# Tuning an antibody against a flagella cluster protein

The target is a flagella cluster protein, or possibly one domain of it: METLGDGDGPIDVHDYRHGLKLLKETRETSHWANKRGYACPACGKPFEQLFISEKTDNTFTPSSVTPFCIRHEPDRILMFRH

The starting binder is an antibody Fv, the paired heavy and light variable domains: VH: QVQLQESGPGLVAPSQSLSITCTVSGFFLSSSIMNWVRQPPGKGLEWLGMIYSKDKKYYNSALKSRLSISKDNSKSQVFLKMNSLHTDDTARYYCARLVSVAFDYWGQGTTLTVSS VL: DIVLTQSPASLSASVGETVTITCRASGNIEDFLAWYQQKQGKSPQLLVYYADDLEDGVPSRFSGSGSGTQYSLKINSLQPEDFGSYYCQHAATDVITFGGGTKLEIK

Predicted starting complex, target first:
């Protein structure tokens, strides 16, 4: 099972392009489906979707009680939905 | 909105070098994978190579000794250089963005003719 | 390198017919396959990726299928605007290749 990222630096989703399908993109955000069961770098469990945002303010409306993980990088956040 | 536009010399002599520029807008090169594809007149598409967001490069196996891809993130430009041109290099040259496993955006292409 | 063999190389069909184009890979490409339409004088346009996912804005009469080494593009109820060339492409490795193309002529 491969973990997204190398542990230290910002994650480049394009290094994982074979298993990440782009669902939606804007100037500041992107949504990706996990097609290969990559593990979340925060909790070690596979995630379903990855949301990346460069926006200062982000709003999330959960539709379930399923946990999600947030990774803070210098210029963006990554939200892993499980 | 995403745009890609190629520009090049149009006509060059054999044995010379080709330089083509792809100028992009609507996304950042620092977070994308850019590709070059060519198409000879009346023939199919041939992938030439790509450059990853972190500058790792991959090339068509048959052509890699003559190809060089580079970019300038601050100018939003991707460059293709090809040395030792032959008349067989006559083609329309495209730049294209790779997302996951497919090319979602293509430029209009620029035609190169290699002739004396 | 993975070679994509596309068939047929050309075909003619009437408006309203259904056609199927095939793409065979020399090795397993794990659904990392896309289909493109190219009209004469234009850039290629993405139709299908991940073997069977239709790109946004592409008419539902187009569909992709297949797995492993065998893939197909199906066009139901052909329209006059569907003539042109069709290409498959894989991205299973970092050396990308295209199929040889299929020229679709509308009678």
């Amino acid at each position: 099972m491969e973990t997204l990222g190398d542990g230290d630096g910002p994650i480049d989703v394009h290094d994982y392009r074979h298993g990440l399908k782009l669902l939606k993109e804007t100037r500041e955000t992107s949504h990706w489906a996990n097609k290969r069961g990559y593990a979340c770098p925060a909790c070690g469990k596979p995630f379903e979707q990855l949301f990346i945002s460069e926006k200062t303010d982000n709003t999330f409306t959960p539709s379930s009680v399923t946990p999600f993980c947030i990774r803070h990088e210098p210029d963006r956040i990554l939200m892993f939905r499980h | 909105q995403v745009q890609l536009q190629e520009s090049g010399p149009g006509l060059v002599a054999p044995s010379q070098s080709l330089s083509i520029t792809c100028t992009v807008s609507g996304f950042f090169l620092s977070s994308s994978i850019m590709n070059w594809v060519r198409q000879p007149p009346g023939k199919g598409l041939e992938w030439l190579g790509m450059i990853y967001s972190k500058d790792k490069k991959y090339y068509n196996s048959a052509l890699k000794s003559r190809l060089s891809i580079s970019k300038d993130n601050s100018k939003s430009q991707v460059f293709l250089k090809m040395n030792s041109l032959h008349t067989d290099d006559t083609a329309r040259y495209y730049c294209a963005r790779l997302v996951s496993v497919a090319f979602d955006y293509w430029g209009q292409g620029t035609t190169l003719t290699v002739s004396s | 390198d993975i070679v994509l063999t596309q068939s047929p190389a050309s075909l003619s069909a009437s408006v309203g017919e259904t056609v199927t184009i095939t793409c065979r890979a020399s090795g397993n490409i794990e659904d990392f396959l896309a289909w493109y339409q190219q009209k004469q004088g234009k850039s290629p346009q993405l139709l299908v990726y991940y073997a069977d996912d239709l790109e946004d804005g592409v008419p539902s009469r187009f569909s992709g299928s297949g797995s492993g080494t065998q893939y197909s593009l199906k066009i139901n109820s052909l329209q006059p605007e569907d003539f042109g060339s069709y290409y498959c492409q894989h991205a299973a490795t970092d050396v990308i290749t295209f199929g040889g193309g299929t020229k679709l002529e509308i009678k």

All structures and binding effects here are computed rather than measured, and they may be mistaken.

The site runs from a loop at the target's Asp12, through a helix at His14 and a loop carrying Arg17 and His18, into a strand that includes Lys21 and Glu25. Lys35 and Arg36 lie in another loop.

Binder residues are labelled HC (heavy chain) or LC (light chain), and unlabelled residues belong to the target. Numbering is sequential along each chain, without an antibody numbering scheme. Each trial modifies the incumbent, the best design so far.

## 1. HC Arg97 to Leu

There is reason to expect that HC Arg97 to Leu, in CDR-H3, makes binding much weaker. The arginine forms a salt bridge with Glu25, while the leucine variant cannot be placed on the target with confidence. Losing that charge pairing is a plausible cause, though there is no reliable structure to check. The starting design stays.

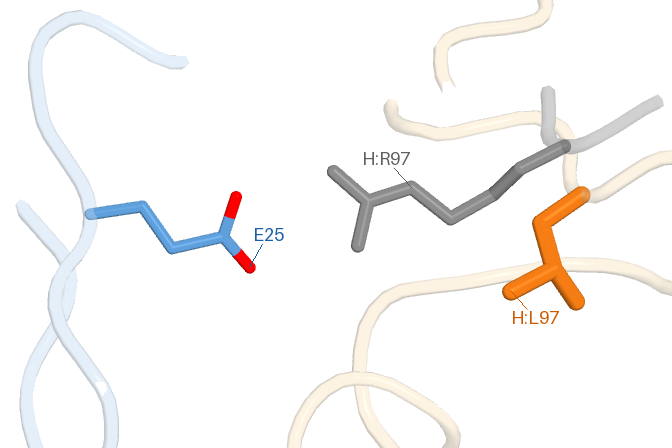
HC Arg97 to Leu beside Glu25, with the old side chain in gray, the new one in orange and the target's residues in blue. Here and below, any dashes link polar atoms that lie close in one sampled model; the text counts only contacts that most of the models share.

## 2. HC Ile33 to Arg and LC Tyr50 to Trp

HC Ile33 to Arg in CDR-H1 and LC Tyr50 to Trp in CDR-L2 produce looser predicted binding than the incumbent. The arginine keeps isoleucine's contact with His14, hydrogen bonds to its backbone and pairs with Asp15, but it also brings positive charge close to Arg17. The tryptophan lies against His18, Gly19, Lys21 and Lys35, without tyrosine's hydrogen bonds to the backbone of Arg17 and His18.

HC Tyr52 also trades its bond to Arg17 for one to Asp12. Either change could be responsible, and neither is kept.

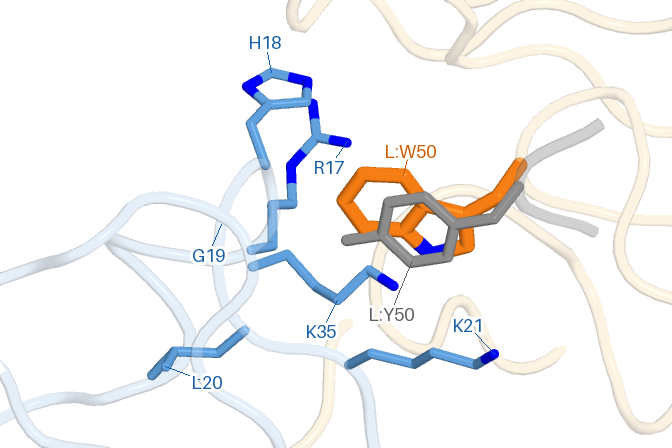
LC Tyr50 to Trp, with the target's Arg17 through Lys21 and Lys35.

## 3. HC Ala102 to Gly

With HC Ala102 to Gly in CDR-H3, modelled binding holds steady. Neither residue makes lasting contact with the target, so the methyl group appears to matter little. The incumbent keeps its alanine.

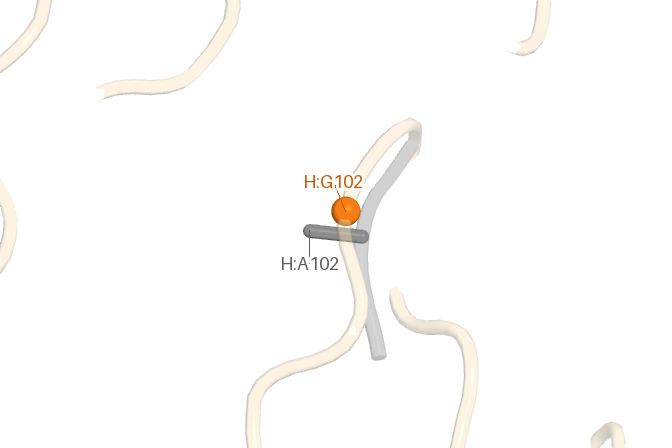
HC Ala102 to Gly, with no target residue near enough to draw.

## 4. HC Ser53 to Arg and HC Arg97 to Tyr

HC Ser53 to Arg in CDR-H2, together with HC Arg97 to Tyr, is expected to make binding much weaker. The serine's hydrogen bond to Asp12 disappears, and its replacement sits near the like-charged Arg76. The tyrosine still reaches Glu25, but with a neutral hydrogen bond in place of a salt bridge. LC Asp53 also loses its hold on Lys21.

Both replacements of HC Arg97 have now fared badly, which suggests its charge is useful, although repulsion from Arg76 may contribute here. Both changes are dropped.

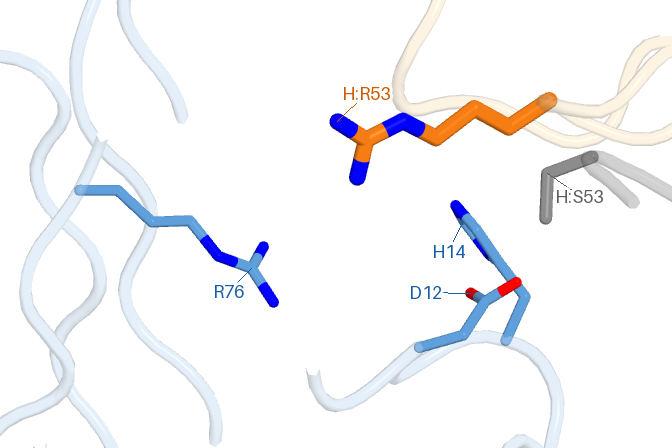
HC Ser53 to Arg, with the target's Asp12, His14 and Arg76.

## 5. HC Ile33 to Val

HC Ile33 to Val gives predicted binding equivalent to the incumbent's. Valine is a carbon shorter but branches at the same point, and it still rests against His14. Elsewhere, LC Tyr50 slips off Lys21 at no apparent cost. Isoleucine stays.

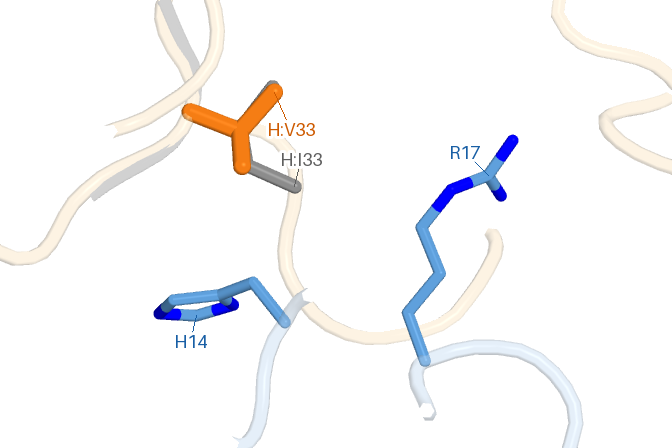
HC Ile33 to Val, near the target's His14 and Arg17.

## 6. LC Tyr50 to Glu and LC Ala92 to Glu

With LC Tyr50 to Glu and, in CDR-L3, LC Ala92 to Glu, binding stays level in the model. LC Glu50 gives up tyrosine's contact with Lys21 and its bonds to the backbone of Arg17 and His18, and forms a salt bridge with Lys35 instead. The gain may offset the losses. LC position 92 bonds to His18 through its own backbone, which glutamate does just as alanine did. Neither change is carried forward.

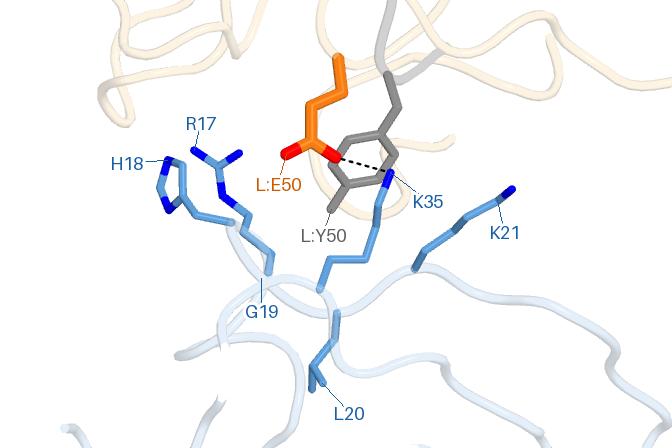
LC Tyr50 to Glu, with the target's Arg17 through Lys21 and Lys35.

## 7. LC Asp53 to Glu and LC Ala92 to Lys

There is reason to expect that LC Asp53 to Glu, in CDR-L2, and LC Ala92 to Lys make binding stronger. The aspartate pairs with Lys21, whereas glutamate, one methylene longer, pairs with both Lys21 and Lys35. The framework residue LC Tyr49 also gains a hydrogen bond to Lys21. LC Lys92 simply keeps the backbone bond to His18.

The acid's longer reach is an appealing explanation, but the changes arrive together and the credit cannot be divided. Both enter the new incumbent.

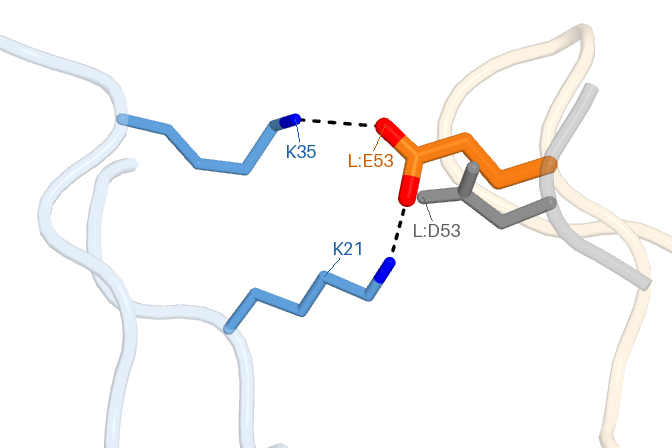
LC Asp53 to Glu, with the target's Lys21 and Lys35.

## 8. LC Glu53 to Thr

LC Glu53 to Thr produces looser predicted binding than the new incumbent. Threonine touches Lys21 and hydrogen bonds to it, but it is short and uncharged, and the salt bridges with Lys21 and Lys35 vanish. LC Tyr49 loses its bond to Lys21 too. A neutral polar group seems an incomplete substitute for an acid here, and glutamate stays.

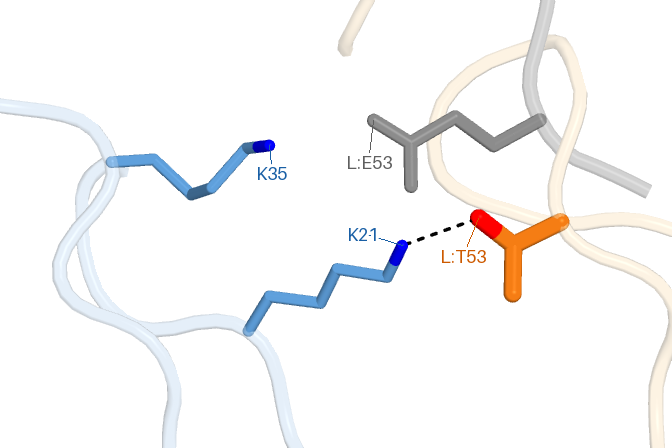
LC Glu53 to Thr, with the target's Lys21 and Lys35.

## 9. HC Ile33 to Leu and HC Ser100 to Gln

With HC Ile33 to Leu and, in CDR-H3, HC Ser100 to Gln, modelled binding drops. Leucine still leans on His14. Glutamine keeps the bond from its backbone to Arg17, but loses serine's hydrogen bond to the backbone of Leu20 and lies against Lys21 instead. LC Tyr49 and LC Tyr50 lose their bonds to Lys21 and His18, respectively.

The longer side chain may fit poorly where a small hydroxyl sat, though the leucine cannot be ruled out. Both changes are discarded.

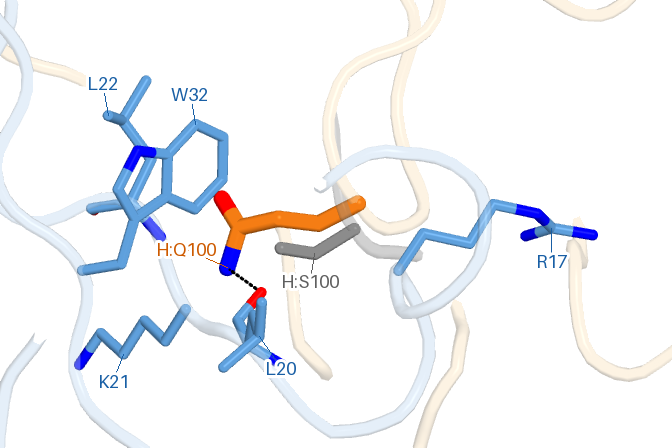
HC Ser100 to Gln, with the target's Arg17, Leu20, Lys21, Leu22 and Trp32.

## 10. HC Leu98 to Pro

HC Leu98 to Pro, in CDR-H3, is expected to weaken binding greatly. Leucine packs against Arg17, while proline has no stable contact with the target, and the antibody shifts position. HC Ser31 loses its bond to His14 and HC Tyr52 its bond to Arg17, as new contacts form with Asp6, Asp15 and Asp75.

Proline restricts the backbone and lacks an amide hydrogen, so it may distort the loop as well as remove a packing surface. Leucine stays.

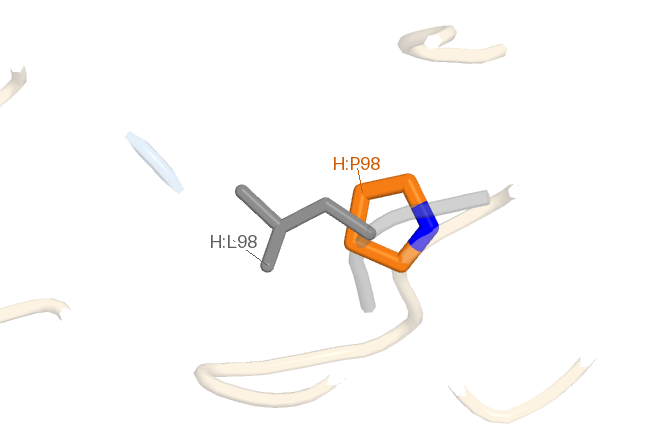
HC Leu98 to Pro, with the old binder laid onto the new pose and no target residue near enough to draw.

## 11. HC Tyr52 to Phe and LC Phe32 to Leu

HC Tyr52 to Phe in CDR-H2 and LC Phe32 to Leu in CDR-L1 give about the same predicted binding as the incumbent. Without its hydroxyl, the HC ring loses the hydrogen bond to Arg17 but still packs on His14. The LC leucine keeps contact with His18 and no longer reaches Arg36. Neither lost contact looks essential in this pairing, and the incumbent is unchanged.

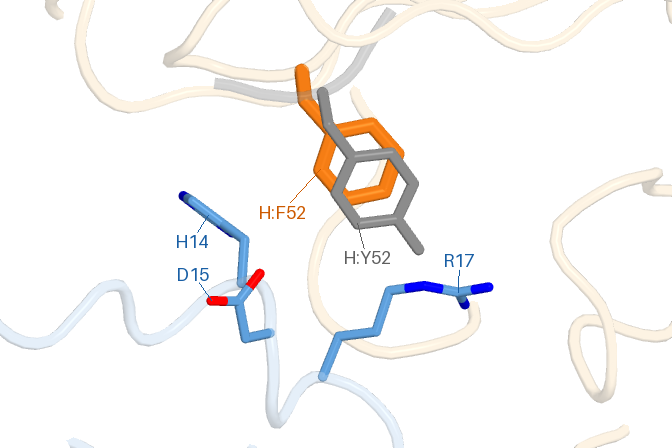
HC Tyr52 to Phe, with the target's His14, Asp15 and Arg17.

## 12. HC Ser32 to His and LC Phe32 to Leu

With HC Ser32 to His in CDR-H1, alongside LC Phe32 to Leu, modelled binding rises. The serine only grazes His14, whereas histidine reaches Glu25 and hydrogen bonds to it. The leucine again keeps His18 and gives up Arg36. The gain comes despite HC Asp104 sitting close to the like-charged Glu25.

The histidine's new bond is a plausible contributor, but neither change is tested alone. Both join the incumbent.

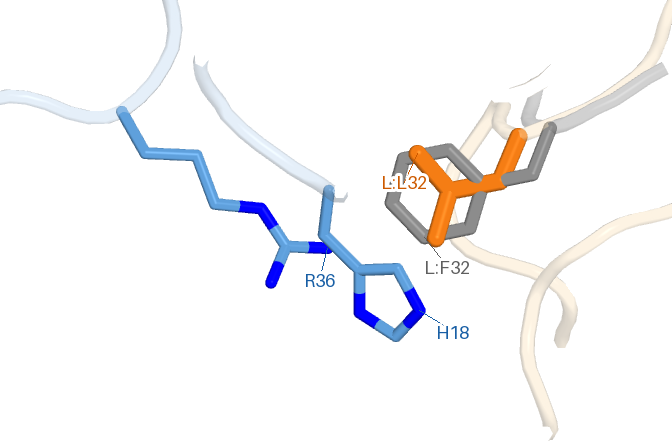
LC Phe32 to Leu, with the target's His18 and Arg36.

## 13. LC Glu53 to Leu

There is reason to expect that LC Glu53 to Leu makes binding much weaker. Leucine can lie along Lys21, but it offers nothing to the charged tips of Lys21 and Lys35, and LC Tyr50 loses contact with Lys21 as well.

Although the backgrounds differ, the pattern suggests that this position favors an acid, suffers with a neutral polar group and suffers more with a hydrocarbon. Glutamate is retained.

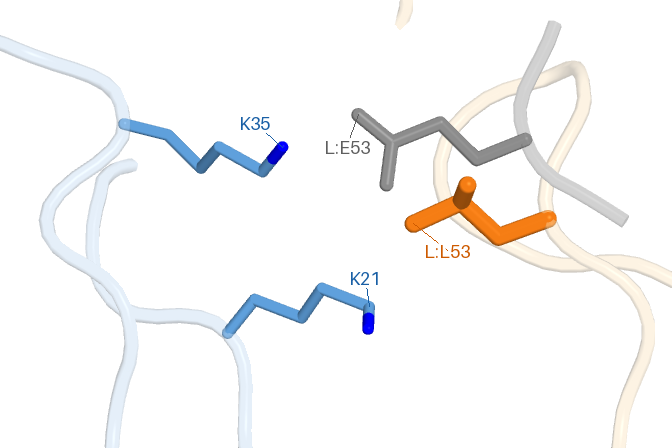
LC Glu53 to Leu, with the target's Lys21 and Lys35.

## 14. HC Phe28 to Gln

HC Phe28 to Gln, in CDR-H1, produces predicted binding on a par with the incumbent's. The ring's packing against Arg27 gives way to a hydrogen bond with the target's Glu54, apparently an even exchange. Phenylalanine stays.

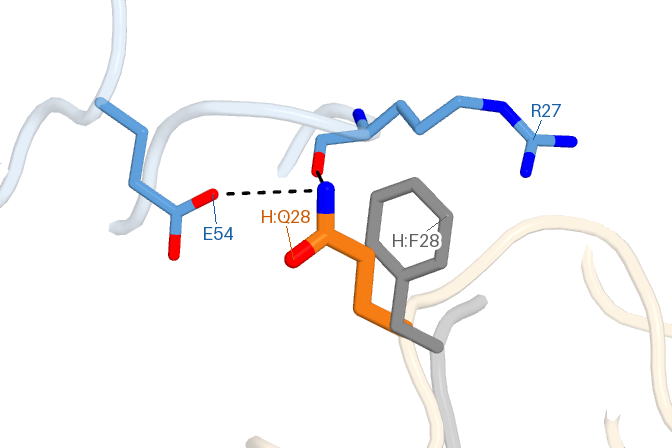
HC Phe28 to Gln, with the target's Arg27 and Glu54.

## 15. HC Ser31 to Arg

With HC Ser31 to Arg in CDR-H1, binding rises in the model. The bond from the binder's backbone to His14 survives, and the long side chain adds a salt bridge with Glu54 and a hydrogen bond to the backbone of Arg27. HC His32 now packs against Glu25, and HC Asp104 is no longer close to that acid.

HC Val99 loses contact with Trp32 and LC Glu53 its bridge to Lys21, but the gains seem to outweigh these losses. This change is made alone, so it earns the credit, and it is kept.

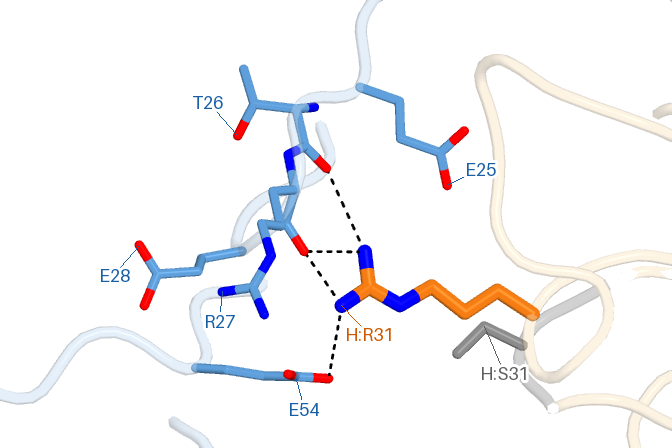
HC Ser31 to Arg, with the target's Glu25 through Glu28 and Glu54.

## The final design

The best design overall comes from trial 15: VH: QVQLQESGPGLVAPSQSLSITCTVSGFFLSRHIMNWVRQPPGKGLEWLGMIYSKDKKYYNSALKSRLSISKDNSKSQVFLKMNSLHTDDTARYYCARLVSVAFDYWGQGTTLTVSS VL: DIVLTQSPASLSASVGETVTITCRASGNIEDLLAWYQQKQGKSPQLLVYYADELEDGVPSRFSGSGSGTQYSLKINSLQPEDFGSYYCQHAKTDVITFGGGTKLEIK

It carries HC Ser31 to Arg, HC Ser32 to His, LC Phe32 to Leu, LC Asp53 to Glu and LC Ala92 to Lys. It is predicted to bind far better than the start, with a confidently modelled interface.

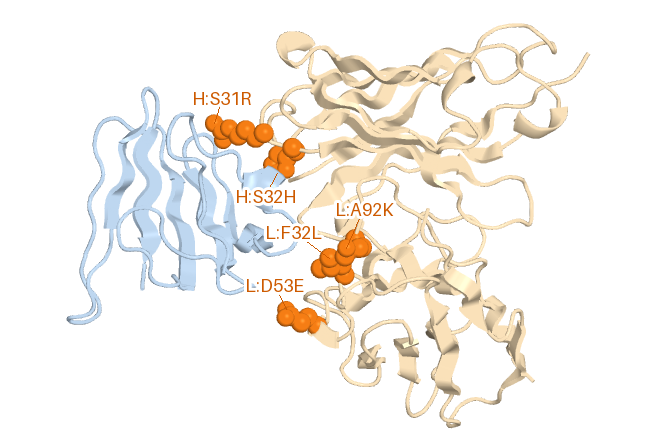
The whole final complex, with the target in pale blue, the binder in pale orange and the side chains that differ from the start as orange spheres.

## What this target wants from a binder

The modelled interface centers on His14, Arg17 and His18. HC Ile33 and HC Tyr52 cover His14, HC Leu98 packs on Arg17, and LC Asp94 pairs with its charge. The backbones of HC Ser100 and LC positions 91 to 93 hydrogen bond to the loop carrying Arg17 and His18.

Around that core, the predictions favor complementary side chains with enough reach: an acid at LC 53 for Lys21 and Lys35, an arginine at HC 31 for Glu54, and probably a hydrogen-bonding histidine at HC 32 for Glu25. They also favor keeping HC Arg97, although its original salt bridge is not among the final contacts. There is latitude for valine at HC 33, glutamine at HC 28 and glycine at HC 102.

The predictions argue against proline at HC 98 and against uncharged residues at LC 53, especially a hydrophobic one. More tentatively, since these come from paired changes, they disfavor a longer side chain at HC 100 and new arginines placed beside the target's Arg17 or Arg76.